# A nanobody on the surface of a Rhizobium cupin

The nanobody in this study covered a patch of β-strands and neighbouring loops on a cupin domain protein from Rhizobium. The patch mixed exposed backbone, hydrophobic side chains and charges of both signs. Each verdict on binding below came from a computer's assessment of a predicted interface, so neither structures nor outcomes were measured.

Target sequence: MKSVVGMLGLFALSISSAQAQSQVVVTPVTKADVTVSGQPIALPTDNPEVTVSVYEIPPGAKLSQHRHQYPRYGYVLSGKLRVTNMDTGSVTDLGVGGFIVEALGQWHYGENPGTEALKLLVIDQAPKGVVNMEPKK

Starting nanobody: EVQLVESGGGLVQAGESLRLSCAASGSTIRGYTVGWYRQPPGKQREGVAAIIGDEFLSYAESVKGRFAISKANAKNTVYLQMNSLRPEDTAVYYCKVVGLLGDYWGQGTQVTVSS

Predicted complex (target, then binder):
Amino acid sequence: MKSVVGMLGLFALSISSAQAQSQVVVTPVTKADVTVSGQPIALPTDNPEVTVSVYEIPPGAKLSQHRHQYPRYGYVLSGKLRVTNMDTGSVTDLGVGGFIVEALGQWHYGENPGTEALKLLVIDQAPKGVVNMEPKK
Amino acid sequence: EVQLVESGGGLVQAGESLRLSCAASGSTIRGYTVGWYRQPPGKQREGVAAIIGDEFLSYAESVKGRFAISKANAKNTVYLQMNSLRPEDTAVYYCKVVGLLGDYWGQGTQVTVSS
């Protein structure tokens, strides 16, 4: 009897492959406990609301300076995103599939440095009724 | 499923104004990126103005200072105020609402600016 047979119940090396069924595939995108500028993530404490939006930013366009007091996340669906943090001087470039945990309370702006439209999924976690964007004068 | 209907186009003389409207139905446009595009005769469609996520405005350089985009969420309607119109503003104007998996377009309204 070979090493082989007794292995109806064993499994070291081969290939339990015929019983391999289709499986859920999990592809990590990101994991973070800080914002892009290294701040702790601070979630709203009362009446939280999740808002999901899709931004489309024309080629070469720059958005006006602003800040968020509550968490905002971005995911690049297509195109290129550049975020400039005016308080730290940092520049973050993201392509398709890039994810950003936006800075809290720091002045910044986004732009599309590419030649194609930028499509961006935007997720806010803020108290109900709060506008999570303060424009700079 | 979102339906967009533009109105307010027409024939005007250079220097005059028009206001375009885009009535949306089937879903709210609150929080969505919306915009106006135009297709001049014999040219490709080009962006004119957008409201990005109810937060930012973007204008084509050729229309800055003359055109103003706005959105009335309570009326589910997008507007384009076009002032100081020029012959080169002649085009079919389209409203767009940006969706996650695809965009929604209106059928267009003709704007013709005579000299």
């Amino acid at each position: 009897m070979k090493s082989v047979v007794g292995m109806l119940g064993l499994f070291a090396l081969s290939i339990s492959s015929a019983q391999a069924q289709s499986q859920v595939v999990v592809t990590p995108v990101t994991k973070a406990d800080v914002t892009v500028s290294g701040q702790p993530i601070a979630l709203p404490t009362d009446n939280p609301e999740v808002t999901v939006s899709v931004y489309e930013i024309p080629p070469g366009a720059k958005l006006s300076q602003h800040r968020h007091q509550y968490p905002r996340y971005g995911y690049v669906l297509s195109g290129k995103l550049r975020v400039t943090n005016m308080d730290t001087g940092s520049v973050t470039d993201l392509g398709v599939g890039g994810f950003i945990v936006e800075a809290l309370g720091q002045w910044h702006y986004g732009e599309n440095p590419g030649t194609e439209a930028l499509k961006l999924l935007v997720i806010d976690q803020a108290p109900k009724g709060v506008v999570n964007m303060e424009p700079k004068k | 499923e979102v339906q967009l209907v533009e109105s307010g186009g027409g024939l005007v003389q250079a220097g005059e104004s028009l206001r375009l409207s885009c009535a949306a139905s089937g879903s709210t446009i609150r929080g969505y990126t919306v915009g106006w595009y135009r297709q001049p005769p014999g040219k490709q469609r080009e962006g004119v103005a957008a409201i990005i996520g109810d937060e930012f405005l973007s204008y084509a350089e050729s229309v800055k200072g003359r055109f103003a985009i706005s959105k009335a969420n309570a009326k589910n309607t997008v507007y384009l105020q076009m002032n100081s119109l020029r012959p080169e503003d002649t085009a079919v104007y389209y409203c767009k609402v940006v969706g996650l998996l695809g965009d929604y377009w209106g059928q267009g309204t003709q704007v013709t600016v005579s000299s």

Numbering runs sequentially along each chain and follows no antibody scheme. The nanobody's CDR1 lay beside the target strand spanning S53 to I57. CDR2 covered the target's Y55 and reached toward its L63 and H66, while CDR3 met its V54, E56 and K119.

A script chose the replacements, all of them in the nanobody. Each mutant was built from and compared with the parent, the most favorable design up to that point.

## Along the central strand

The first mutant combined G53A in CDR2 with G102R in CDR3. The old glycines only grazed the target's Y55 and K119, respectively. Predicted affinity increased, and both replacements were carried forward. A53 now rested against Y55, while R102 made no lasting contact with the target. A methyl group filling space beside the aromatic ring was a plausible explanation, although neither replacement was tested alone.

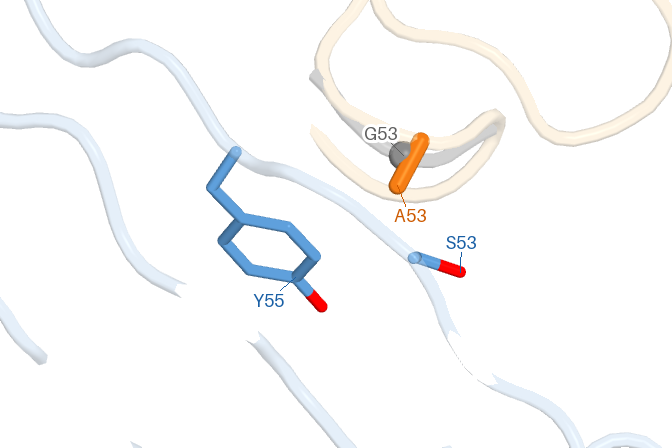
G53A beside target S53 and Y55, with the old side chain in gray, the new one in orange and target residues in blue. Here and below, any dashes link polar atoms that lie close in one sampled model; only those that persist from model to model count as bonds in the text.

G31Y replaced a CDR1 glycine that brushed the target's S53. The predicted effect was negative, and the parent was kept. The tyrosine lay against the target's T51 and made a backbone hydrogen bond to S53, while the nanobody's T33 gained hydrogen bonds to the backbone of target V54 and E56. These added contacts did not explain the loss, though the loop may have needed glycine's flexibility.

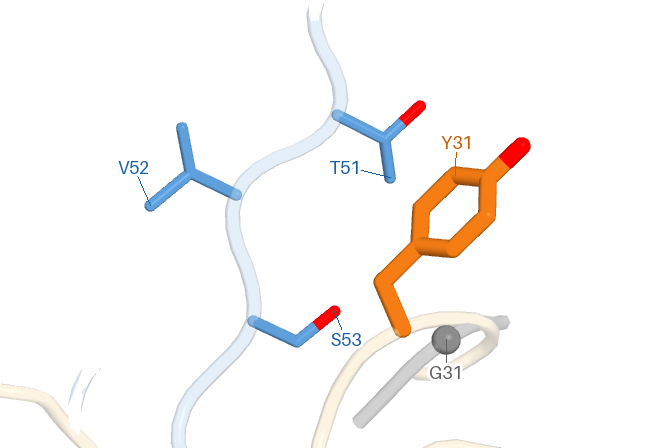
G31Y near target T51, V52 and S53.

Next came T33N with S58D. The nanobody's T33 had hydrogen-bonded to the backbone of target V54, and its S58 had lightly touched target P58 and A61. Predicted affinity decreased sharply, so neither was retained. The model could not place this mutant reliably. Asparagine may have missed the threonine's hydrogen bond, or aspartate may have suited its nonpolar neighbours poorly.

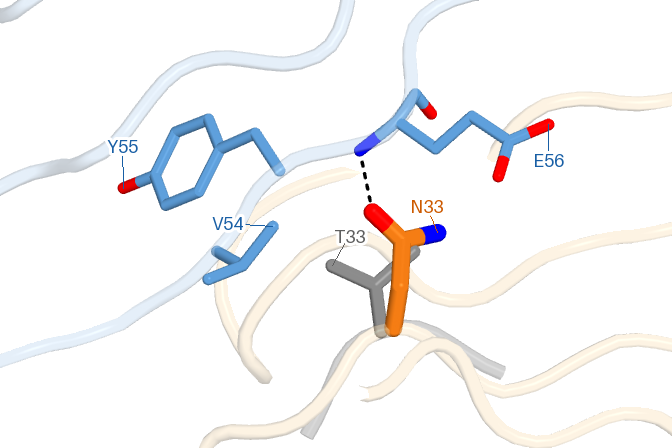
T33N with target V54, Y55 and E56.

## Around the target's Y55, L63 and H66

F56L was paired with D103Q. The nanobody's F56 had nestled against target Y55, L63 and H66, while D103 formed a salt bridge with target K119 close to the like-charged E56. The predicted effect was strongly negative, and the pair was dropped. No dependable binding arrangement emerged. Losing either the flat ring or the salt bridge could have outweighed any relief of charge repulsion.

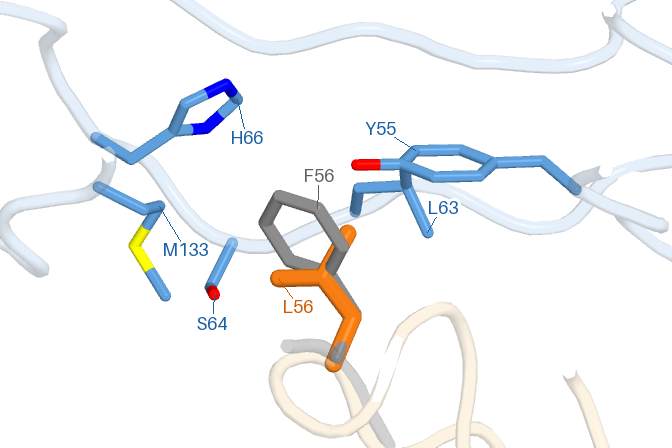
F56L, laid onto the earlier design's pose, with target Y55, L63 and H66.

A53L and F56P together altered two CDR2 residues that leaned on the target's Y55, with F56 also reaching L63 and H66. A large decrease in predicted affinity left the parent in place. The mutant's position on the target was uncertain. Leucine might have crowded the space that alanine occupied, while proline removed the aromatic ring and could have distorted the loop.

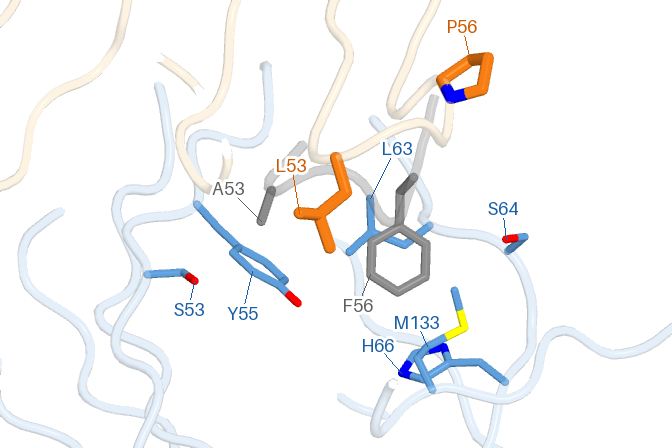
F56P and A53L, laid onto the earlier design's pose, near target S53, Y55, L63 and H66.

Another mutant carried I52V and F56Y. The nanobody's I52 had touched target Y55 and I57, next to the patch that F56 covered. Predicted affinity fell steeply, and both replacements were discarded. Again, the model settled on no trustworthy complex. Removing one methyl group and adding one hydroxyl were modest changes, which suggested that at least one of these positions demanded a close fit.

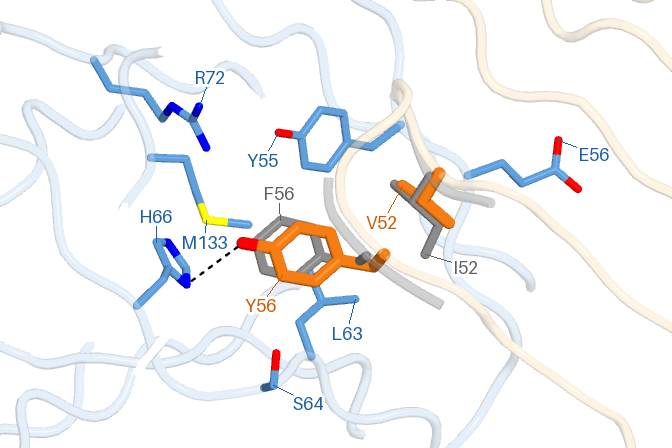
F56Y and I52V near target Y55, L63 and H66.

I52L changed only the isoleucine that lay against the target's Y55 and I57. Its predicted effect was strongly negative, so isoleucine stayed. Leucine preserved both contacts and also reached target L63, leaving no obvious loss to blame. Because the two residues are isomers, shape probably mattered: isoleucine branches closer to the backbone and may have supported CDR2 differently.

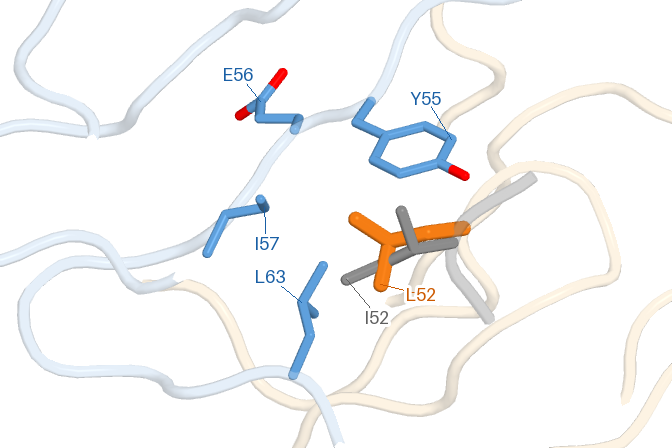
I52L with target Y55, I57 and L63.

## The CDR1 and CDR3 flanks

I29L and Y32K replaced two CDR1 residues that had no persistent contact with the target. Predicted affinity increased, and this mutant became the parent. Neither new side chain engaged the target steadily either, so the contacts offered no explanation. One or both may have acted indirectly, through the shape or charge of the loop.

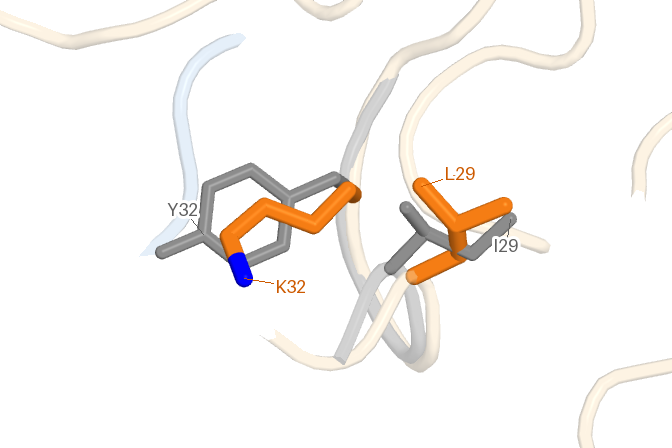
I29L and Y32K, with no target residue close enough to be drawn.

In CDR3, L100F replaced a leucine resting on the target's V54 and L77. Predicted affinity decreased, and leucine was retained. Phenylalanine kept both neighbours and added target L121. Although the patch was hydrophobic, a larger, rigid ring may have fitted it less comfortably than leucine did.

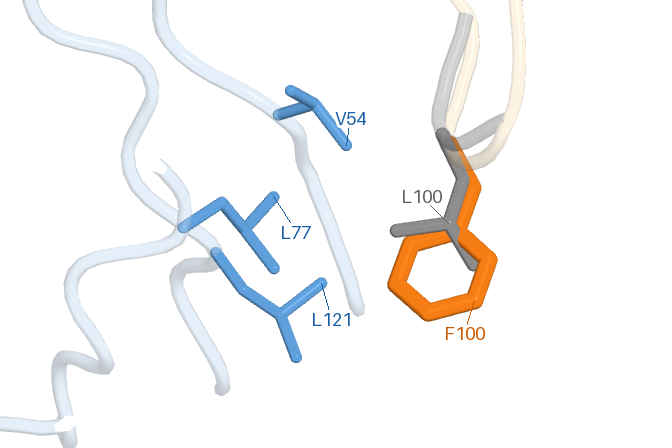
L100F against target V54, L77 and L121.

## Both sides of the central strand

I52M was combined with F56W. In this parent, the nanobody's I52 touched target Y55, and F56 still met Y55, L63 and H66. The predicted effect was heavily negative, and neither replacement was kept. The mutant could not be positioned with confidence. Methionine lacked isoleucine's branch and tryptophan needed more room than phenylalanine, so either might have disturbed the fit.

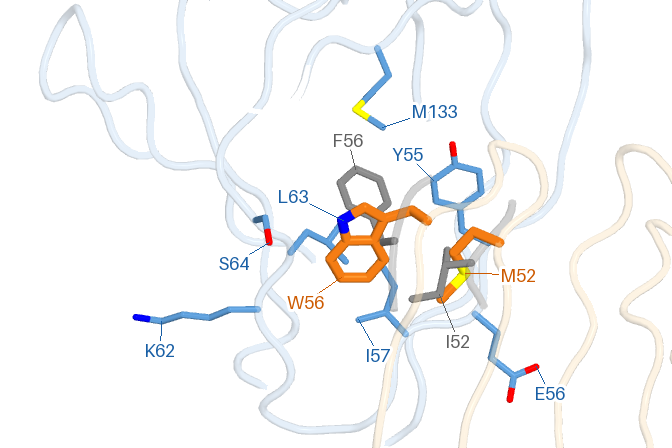
F56W and I52M near target Y55, I57 and L63.

F56H and L100W changed the nanobody residues covering two separate target patches, Y55/L63/H66 and V54/L77. Predicted affinity dropped substantially, and the parent stood. H56 kept L63 and H66 and hydrogen-bonded to target S64, but lost Y55. W100 touched target L121 in place of its former partners, and the backbone hydrogen bond from nanobody G99 to target K119 disappeared. Both loops seemed to have lost useful contacts, so the cost could not be assigned to one replacement.

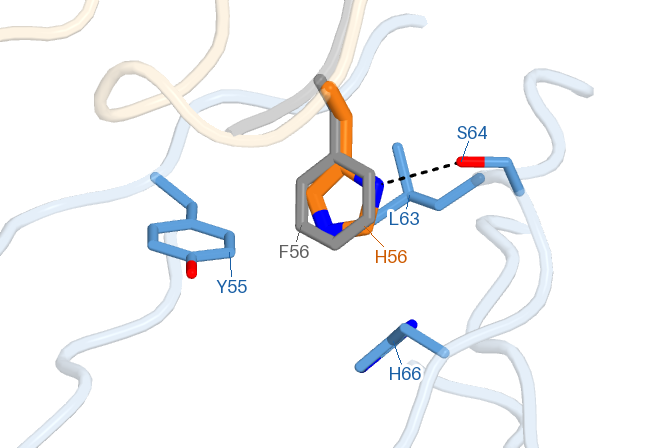
F56H with target Y55, L63, S64 and H66.

T33E singled out the CDR1 threonine that hydrogen-bonded to the backbone of target V54. The result was a large decrease in predicted affinity, and threonine remained. Glutamate instead lay against the target's E56 and hydrogen-bonded to its backbone. The likely costs were the lost bond to V54 and a negative charge placed beside another.

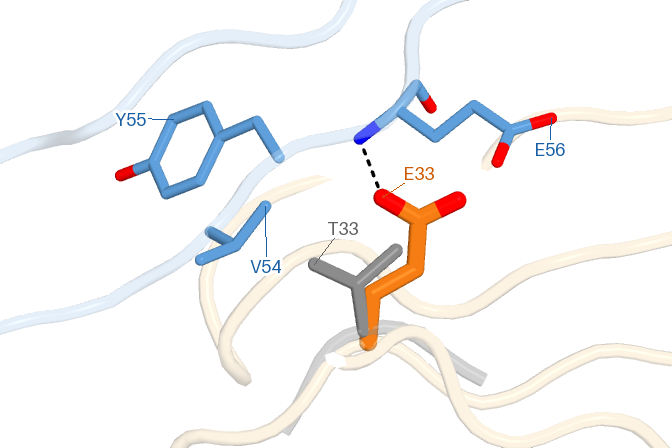
T33E beside target V54, Y55 and E56.

## The target loop from P58 to H66

F56L appeared again, now with S58R. The nanobody's F56 had covered target Y55, L63 and H66, whereas S58 only skimmed target P58 and A61. The predicted effect was strongly negative, and both were set aside. No reliable placement was found. Loss of the ring was a reasonable suspect, but a charged arginine beside nonpolar residues could also have contributed.

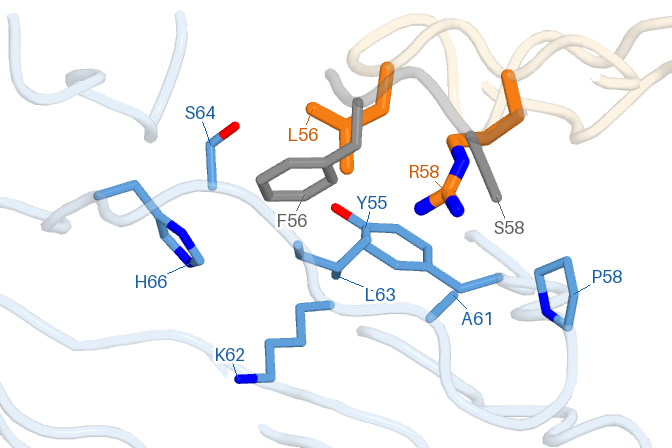
F56L and S58R, laid onto the earlier design's pose, near target Y55, P58, A61, L63 and H66.

S58W changed that same serine alone, at its glancing contact with the target's P58 and A61. The predicted effect was positive, and the mutant became the parent. Tryptophan settled against both residues. Aromatic rings often stack well on proline, and the broad indole probably covered nonpolar surface that serine had left exposed.

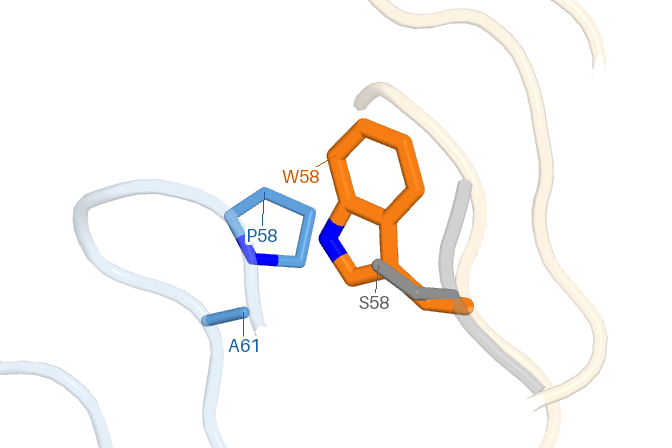
S58W against target P58 and A61.

F56Y was then paired with D103Y, altering the ring against target Y55, L63 and H66 and the aspartate that formed a salt bridge with target K119. Predicted affinity decreased greatly, and the parent was unchanged. Y56 touched target Y55, L63 and M133 and hydrogen-bonded to H66. Y103 lay against target E56 and hydrogen-bonded to it, while nanobody L100 gained a backbone hydrogen bond to K119. These additions apparently failed to offset the lost salt bridge, the altered fit of the ring, or both.

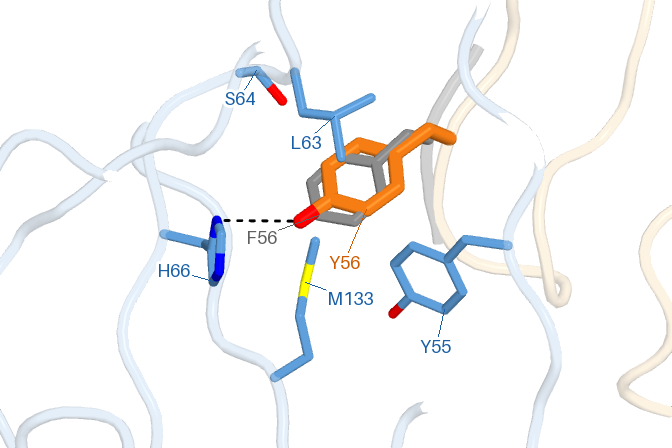
F56Y with target Y55, L63, H66 and M133.

## The interface as a whole

The best design overall was the S58W mutant, which also carried I29L, Y32K, G53A and G102R. Its predicted affinity was far higher than that of the starting nanobody, and its interface was modelled with confidence.

Final nanobody: EVQLVESGGGLVQAGESLRLSCAASGSTLRGKTVGWYRQPPGKQREGVAAIIADEFLWYAESVKGRFAISKANAKNTVYLQMNSLRPEDTAVYYCKVVGLLRDYWGQGTQVTVSS

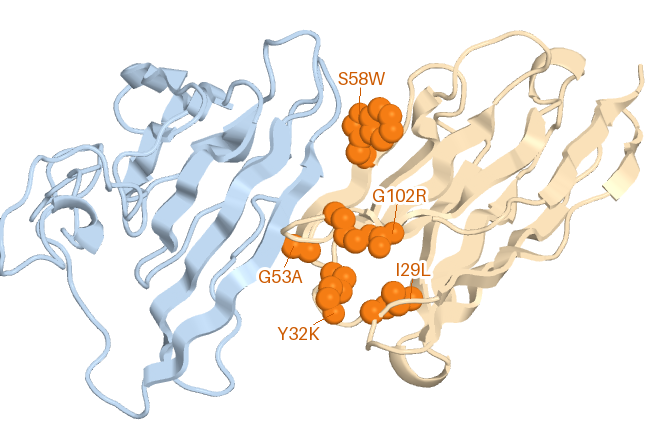
The final complex, with the target in pale blue, the nanobody in pale orange and side chains that differ from the start as orange spheres.

The predictions favored closely fitted nonpolar side chains in CDR2: I52 and a small A53 against the target's Y55, F56 across its Y55, L63 and H66, and a broad W58 over its P58 and A61. Every mutant that replaced F56 fared much worse, although each carried a second replacement. Near target V54, the predictions favored a short hydrogen-bonding threonine at nanobody position 33 and leucine over an aromatic ring at position 100.

Polar contacts completed the modelled interface. The nanobody's K96 formed a salt bridge with target E56, to which framework Y37 also hydrogen-bonded. Nanobody E55 paired with target R72 and hydrogen-bonded to Y55, while D103 and the G99 backbone engaged target K119. Of these nanobody residues only D103 was varied, and never alone.

The changes to avoid, according to the predictions, were an acidic side chain at nanobody position 33, reshaping I52, and added bulk at positions 31 and 100. Extra contacts often accompanied lower predicted affinity, and the clearest gain from a single replacement came from covering a nonpolar patch that the nanobody had only skimmed.